Side-chain changes in a minibinder against a Kribbella PemK/MazF family toxin

The site on this type II toxin-antitoxin system PemK/MazF family toxin from Kribbella poses a mixed chemical problem: acidic side chains, which are costly to strip of water, lie beside nonpolar valine, methionine and proline residues. A 76-residue minibinder has to accommodate both with its two helices. All structures and effects described here come from computation, not experiment.

Target sequence: MSGPTEEVPAMSLLGVPVRRPAIQTAYWMPHELYDETDDRDHPVLVVSVDEVTRMAQVVTRTSNVGAGGPRAVSHPPEPQLQLDKPGWWRVFKRHHVPWVHFADEDVDVLGKIDAKTWERVLQALTGTEGPL

Starting binder sequence: MRRLSRRARRREERKKFRKKMRRRLKKHLKRHKALRKALRRNGGSEEAERELRRQMREFFEEYEREWLRFRRRNRA

Folding the sequences together gives this model.
């Protein structure tokens, strides 16, 4: 079965490649690209992508016990994703990140998280701020 | 650190860009949220939805242009 018809990449708007954020995927991102008030970099998980605004919503991962906040979703170490410590996804606080920030040279793709953890994240997000 | 690493310099420059663009991005996101909420509440037409999408895309294209200009300037 042939794949879907050819789709114009989102990056074609300006004729410059833009790193496209992928849902369910973790990235390493300098903190000023997602939260100018934070003073530490964290892995971030893309929980939604908006094609109209070219923004993504992300949540951060903390390895600091007790720092996950309300409804934190535990995620054991996953070395294949370079997540070598136990962590918690801070689903209570979402950050809005322009797509072009994912094209920064200091942003690394860590990989797609497992489906079980992803389902727990989606469930936890249902009771937080507005729609994804 | 005896000298700024390339990574540390890039961090400083990203902070300057964010400071420059902070108000514009905040205003844009707030307007987008308010307009989308108003459309949901009033059952907006398909034409109104398309116009909202066009306006948002225009702003985001300008944001992307500013980001690319900033990156080009700071790589040279």
């Amino acid at each position: 079965m042939s794949g879907p018809t050819e789709e114009v990449p989102a990056m074609s708007l300006l004729g410059v490649p833009v790193r496209r954020p992928a849902i369910q995927t973790a990235y390493w991102m300098p903190h000023e690209l997602y939260d100018e008030t934070d003073d530490r970099d964290h892995p971030v998980l893309v929980v939604s992508v908006d094609e109209v605004t070219r923004m993504a919503q992300v949540v951060t991962r903390t390895s600091n016990v007790g720092a996950g906040g309300p409804r934190a979703v535990s995620h054991p170490p996953e070395p294949q994703l370079q997540l070598d410590k136990p962590g918690w996804w801070r689903v209570f606080k979402r950050h809005h990140v322009p797509w072009v920030h994912f094209a920064d040279e200091d942003v690394d793709v860590l990989g797609k998280i497992d489906a079980k953890t992803w389902e727990r994240v989606l469930q936890a997000l249902t009771g937080t701020e507005g729609p994804l | 650190m005896r000298r700024l690493s390339r990574r540390a310099r890039r961090r400083e420059e990203r902070k300057k860009f964010r400071k420059k663009m902070r108000r514009r991005l905040k205003k844009h996101l707030k307007r987008h949220k308010a307009l989308r909420k108003a459309l949901r509440r009033n059952g907006g037409s398909e034409e109104a939805e398309r116009e909202l999408r066009r306006q948002m895309r225009e702003f985001f294209e300008e944001y992307e242009r500013e980001w690319l200009r900033f990156r080009r300037r700071n790589r040279a």

Each variant is compared with the parent sequence, the best design up to that point.

The first variant has methionine in place of Arg14 and phenylalanine in place of Leu25, both in the first helix. Arg14 forms salt bridges with target Glu32, Asp104 and Asp106, while Leu25 rests against target Met55. The pair is predicted to be harmless, and the parent stays. Met14 touches only target Glu32 and Phe25 has no steady partner, but the binder shifts, and a new salt bridge from its Arg53 to target Asp50 may compensate.

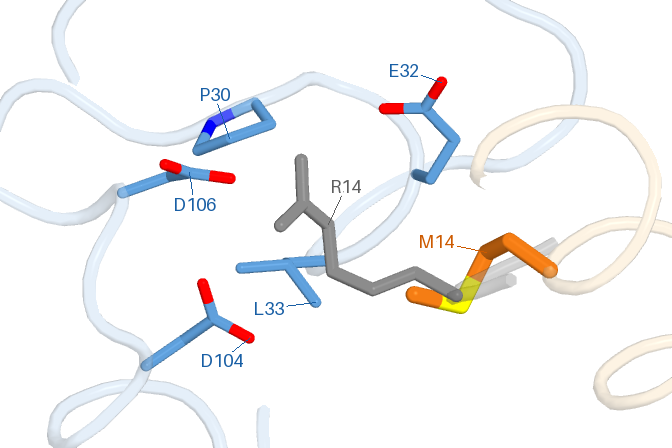
Methionine (orange) in place of Arg14 (gray), with target Pro30, Glu32, Leu33, Asp104 and Asp106 in blue. The close-ups each come from a single predicted structure, whose polar contacts are dashed; only those that persist from model to model count as bonds in the text.

In the second helix, tryptophan goes in place of Glu64, which pairs with target Arg54 and touches target Val100. Computed binding goes down. The binder can no longer be placed reliably, so lost charge and added bulk are only possible explanations.

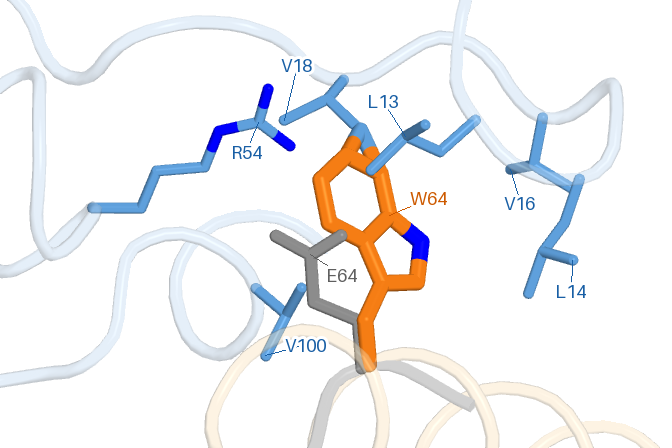
Tryptophan in place of Glu64, with target Val16, Arg54 and Val100.

Lysine in place of Arg11 alters a residue that hydrogen-bonds to target His31 and pairs with target Glu32 and Asp41. The variant ranks about level and is not kept. Lysine drops the hydrogen bond but preserves both salt bridges, suggesting that the hydrogen bond adds little.

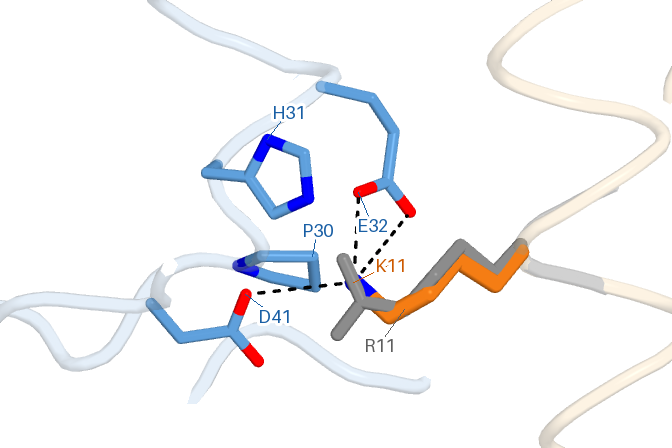
Lysine in place of Arg11, with target His31, Glu32 and Asp41.

Phenylalanine is next tried in place of Arg14, which lies against target Pro30 and Leu33 as well as its acidic partners. This is a predicted loss, with no dependable model of the complex. Since the methionine variant is tolerated, the rigid ring may be more to blame than the missing charge.

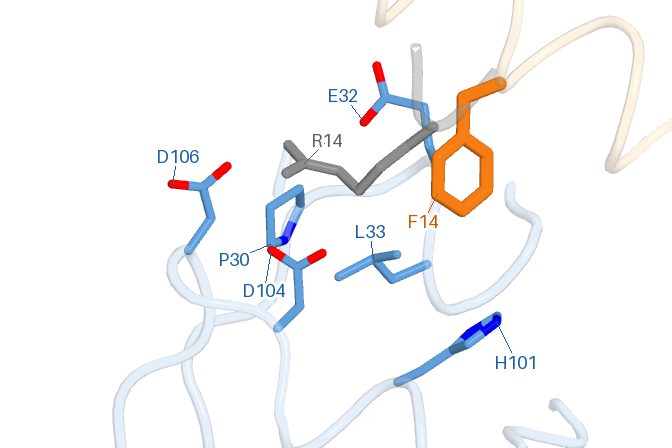
Phenylalanine in place of Arg14, with target Glu32, Leu33, Asp104 and Asp106.

Methionine in place of Arg53, a second-helix residue touching target Val52, leaves computed binding about the same and is set aside. Methionine touches the same valine, a contact that apparently needs no charge.

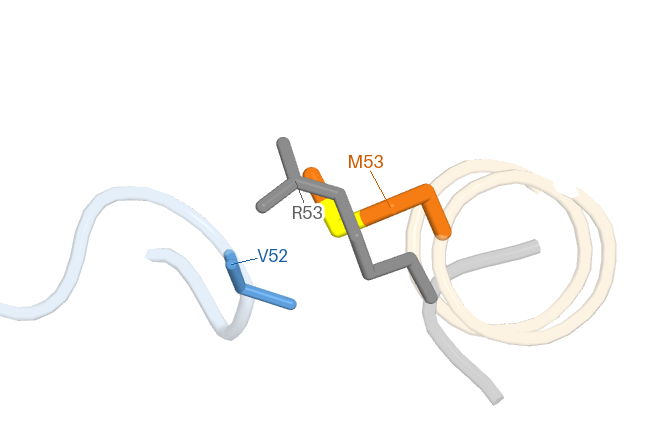
Methionine in place of Arg53, with target Val52.

Glutamate in place of Arg14 reverses the charge facing target Glu32, Asp104 and Asp106. The change is predicted to be harmless, though it is not adopted. Glu14 sits near the like charges of target Glu105 and Asp106, but the binder moves and its Arg18 takes over the salt bridges to Asp104 and Asp106, which probably offsets the cost.

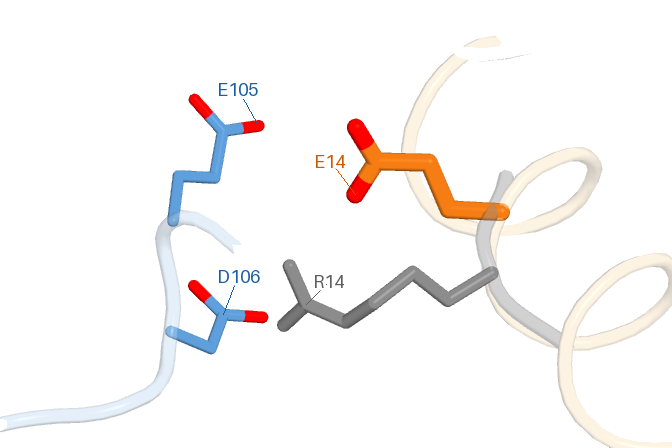
Glutamate in place of Arg14, with target Glu105 and Asp106.

Another variant combines histidine in place of Arg11 with aspartate in place of Tyr63. Arg11 engages target His31, Glu32 and Asp41, while Tyr63, in the second helix, covers target Pro98 and Val100 and hydrogen-bonds to His101. The variant ranks higher and becomes the parent sequence. His11 only grazes target Asp106, and Asp63 makes no lasting contact. The binder settles differently, bringing its Arg14 to target Glu105 and its Arg18 onto target Pro30 and Glu32. This repositioning may explain the predicted gain, which cannot be assigned to either change alone.

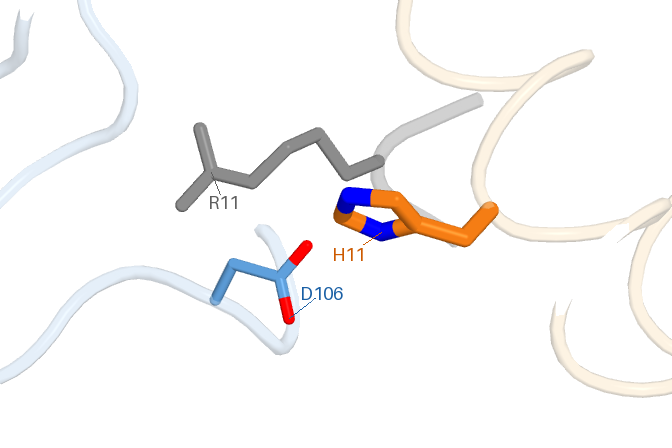
Histidine in place of Arg11, with target Asp106.

On this parent, isoleucine goes in place of Arg22 and methionine in place of Phe60. From the first helix, Arg22 hydrogen-bonds to the target backbone at Leu33, Tyr34 and His96; from the second, Phe60 touches target Thr53, Met55 and Leu132. Computed binding hardly moves, and the parent stands. Ile22 meets target Asp35 without those hydrogen bonds, and Met60 lies on target Met55 and Pro98. Opposing effects could be cancelling.

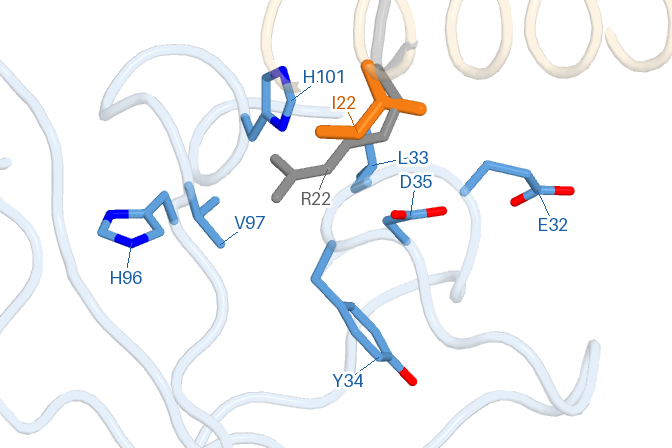
Isoleucine in place of Arg22, with target Leu33, Tyr34, Asp35 and His96.

Lysine in place of Arg22 changes the group that donates those backbone hydrogen bonds while keeping its charge. The predicted loss is large, and no reliable bound arrangement emerges. Lysine may be unable to span several backbone oxygens as arginine does, although the tolerated isoleucine variant shows that these bonds are not required in every context.

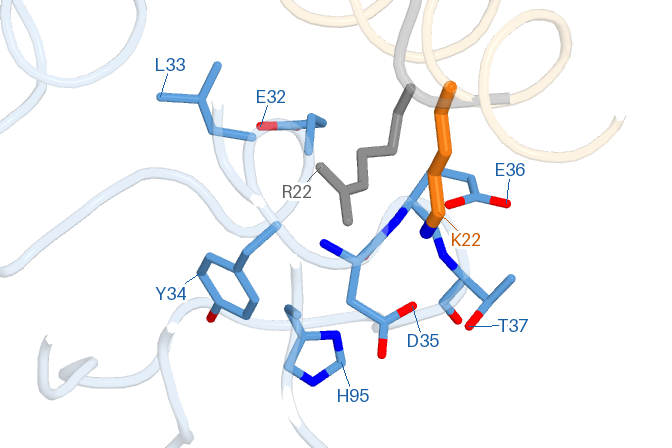
Lysine in place of Arg22, with target Leu33, Tyr34 and Glu36.

Aspartate in place of Glu64 shortens a side chain that now hydrogen-bonds to target Ser12 and the backbone of target Leu13 and Leu14. This is predicted to weaken binding greatly. The binder's position becomes uncertain, but with the charge unchanged, shorter reach or aspartate's lower helix propensity is a plausible cause.

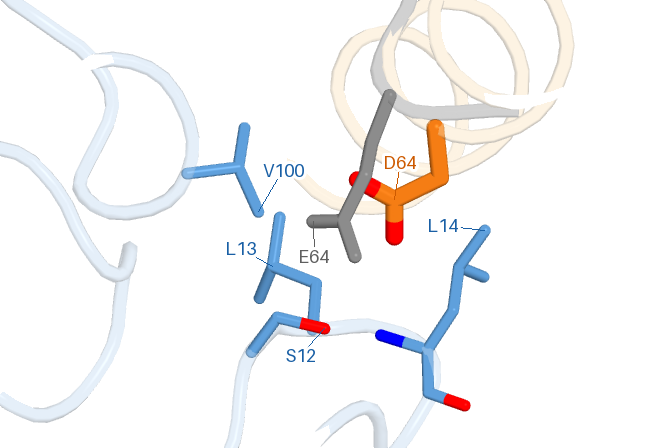
Aspartate in place of Glu64, with target Ser12, Leu13, Leu14 and Val100.

Proline in place of Glu64 alters the same residue, which also leans on target Val100. The variant ranks far lower and yields no trustworthy placement. Proline cannot make glutamate's hydrogen bonds and probably distorts the helix too.

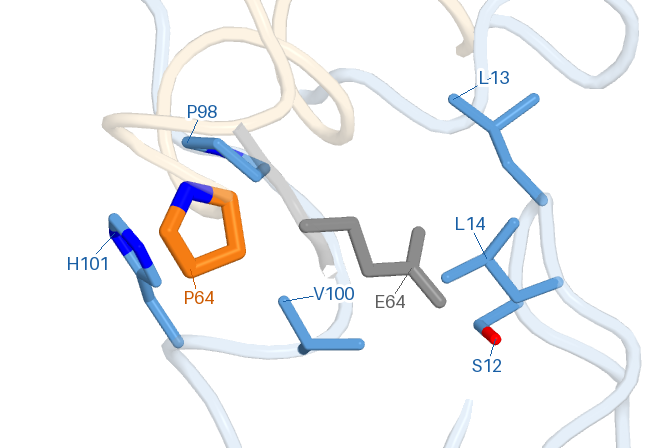
Proline in place of Glu64, with target Ser12, Leu13, Leu14 and Val100.

Glutamine in place of Leu29 is then paired with leucine in place of Trp67. Leu29, in the first helix, contacts target His96 and Leu132; Trp67, in the second, contacts target Val100 and His101. Computed binding goes down sharply. In a shifted complex, Gln29 only brushes target Tyr34 and His96, and Leu67 scarcely reaches target Val100 and Ala103. Lost nonpolar packing at either position could be responsible.

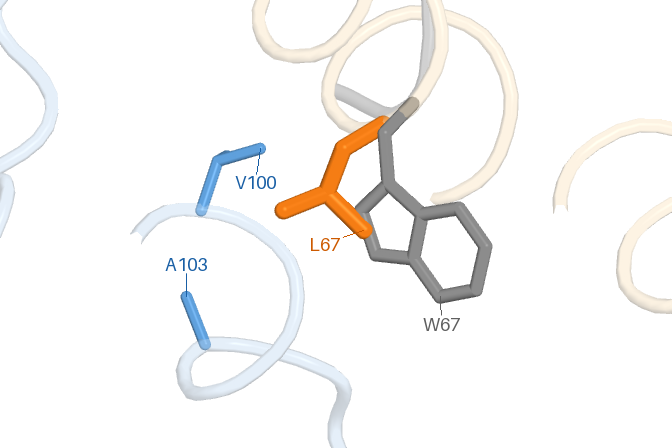
Leucine in place of Trp67, with target Val100 and Ala103.

A related variant has methionine in place of Lys15, which touches target Glu32, and again glutamine in place of Leu29, beside target His96 and Leu132. The combination is predicted to be very harmful. The binder shifts, leaving Met15 and Gln29 in faint contact with target Asp106 and His96, respectively, and binder Arg18 loses its salt bridge to target Glu32. Gln29 is the common suspect in these two variants, but it is not tested alone.

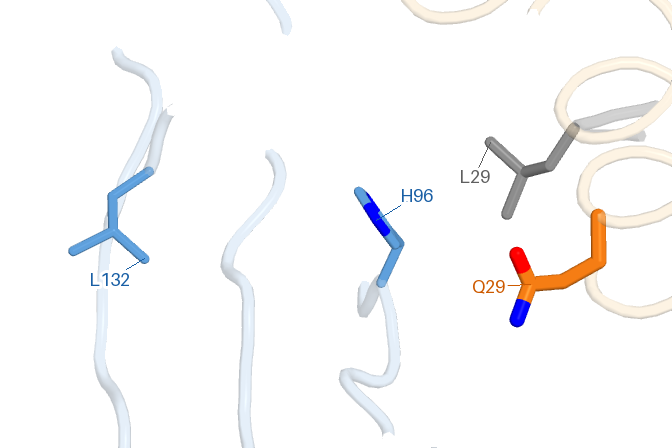
Glutamine in place of Leu29, with target His96 and Leu132.

Late in the second helix, tryptophan goes in place of Arg71, which lightly contacts target Ala103. The change is predicted to strengthen binding and is carried forward. Trp71 lies against target Val16, Val100, Ala103 and Asp104, its broad ring probably covering nonpolar surface that arginine leaves exposed. Binder Glu64 also regains its salt bridge with target Arg54 while losing its hydrogen bond to target Ser12.

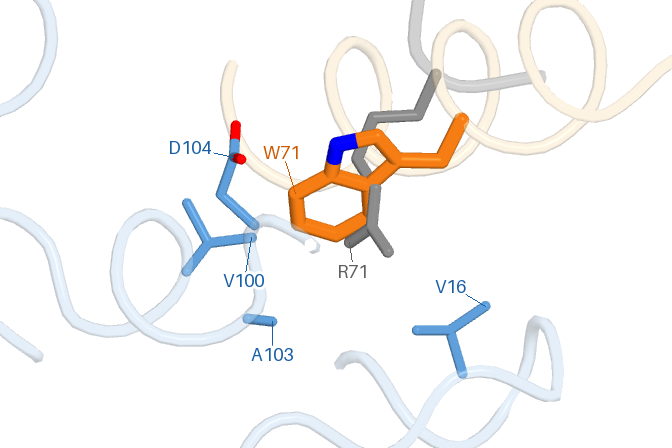
Tryptophan in place of Arg71, with target Val16, Val100, Ala103 and Asp104.

Isoleucine in place of Met56 changes a second-helix residue that just reaches target Thr53. The result is a large predicted loss. Ile56 does sit against Thr53, so the local contact does not explain it. Binder Arg53 loses its links to target Asp50 and Leu132, hinting that the branched side chain disturbs the neighboring fit.

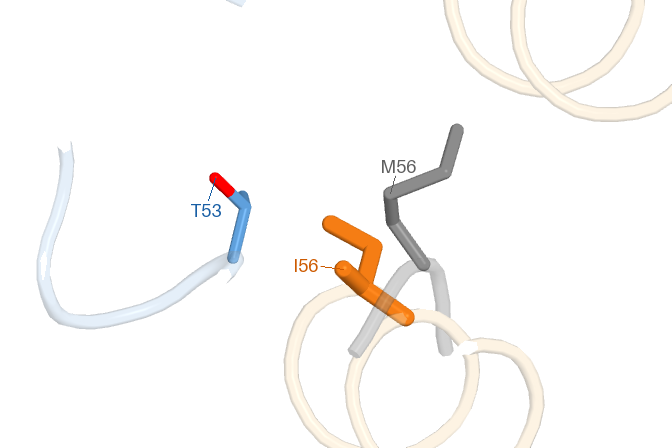
Isoleucine in place of Met56, with target Thr53.

Methionine in place of Phe60 is now tried alone, where the ring contacts target Thr53 and Met55. It is predicted to be helpful and joins the parent sequence. Met60 contacts target Met55 and Pro98, while binder Met56 settles onto target Thr53 and binder Lys33 reaches target His96 and Leu132. A flexible nonpolar chain may let both helices seat more closely.

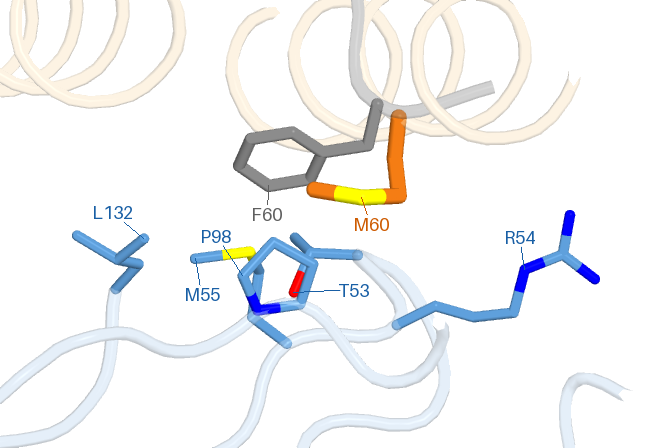
Methionine in place of Phe60, with target Thr53, Met55 and Pro98.

Leucine in place of Arg36 alters a first-helix residue that hydrogen-bonds to the target backbone at Pro131 and Leu132. The variant ranks about the same and is not retained. Leu36 merely skims target Leu132, so these bonds to the possibly mobile end of the target seem to contribute little.

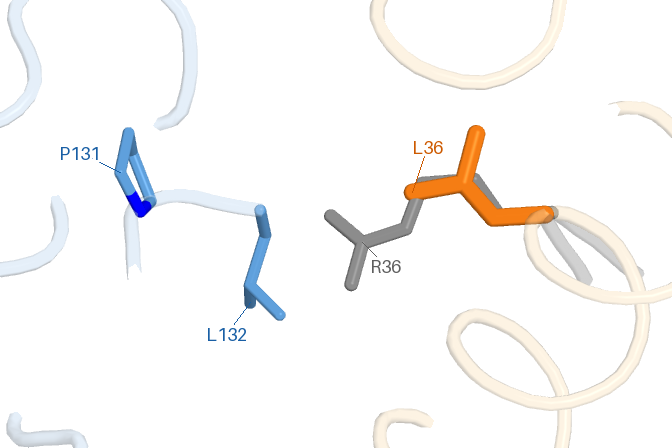
Leucine in place of Arg36, with target Pro131 and Leu132.

The best design overall carries histidine in place of Arg11, methionine in place of Phe60, aspartate in place of Tyr63 and tryptophan in place of Arg71. It ranks far higher than the starting binder, and its interface is predicted with confidence.

Final binder sequence: MRRLSRRARRHEERKKFRKKMRRRLKKHLKRHKALRKALRRNGGSEEAERELRRQMREFMEEDEREWLRFWRRNRA

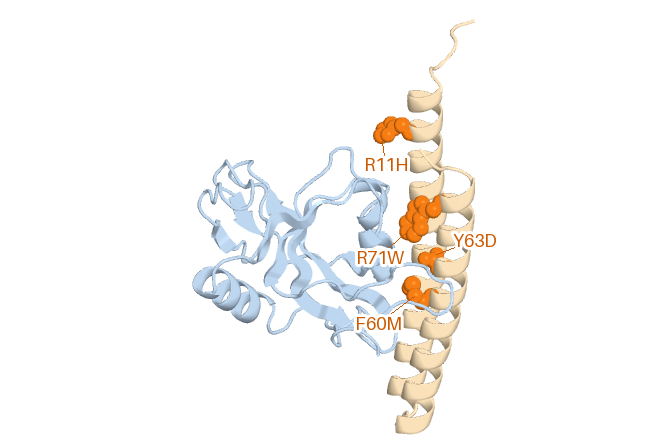
The final complex, with the target pale blue, the binder pale orange and side chains that differ from the start as orange spheres.

The predictions favor a basic first helix along the target's acidic surface, with binder Arg18 pairing with target Glu32, Asp104 and Asp106, and binder Arg22 reaching target Glu36 and nearby backbone. They favor nonpolar binder side chains elsewhere: flexible methionines at 56 and 60 over target Thr53, Met55 and Pro98, tryptophan at 71 over target Val16, Val100 and Ala103, and probably leucine at 29 and tryptophan at 67. Binder position 64 does best with glutamate, and His11 and Asp63 are supported only as a pair. Binder positions 36 and 53 tolerate the uncharged replacements tried. The predictions argue against phenylalanine at 14, lysine at 22, isoleucine at 56, tryptophan, aspartate or proline at 64, and, less certainly, glutamine at 29.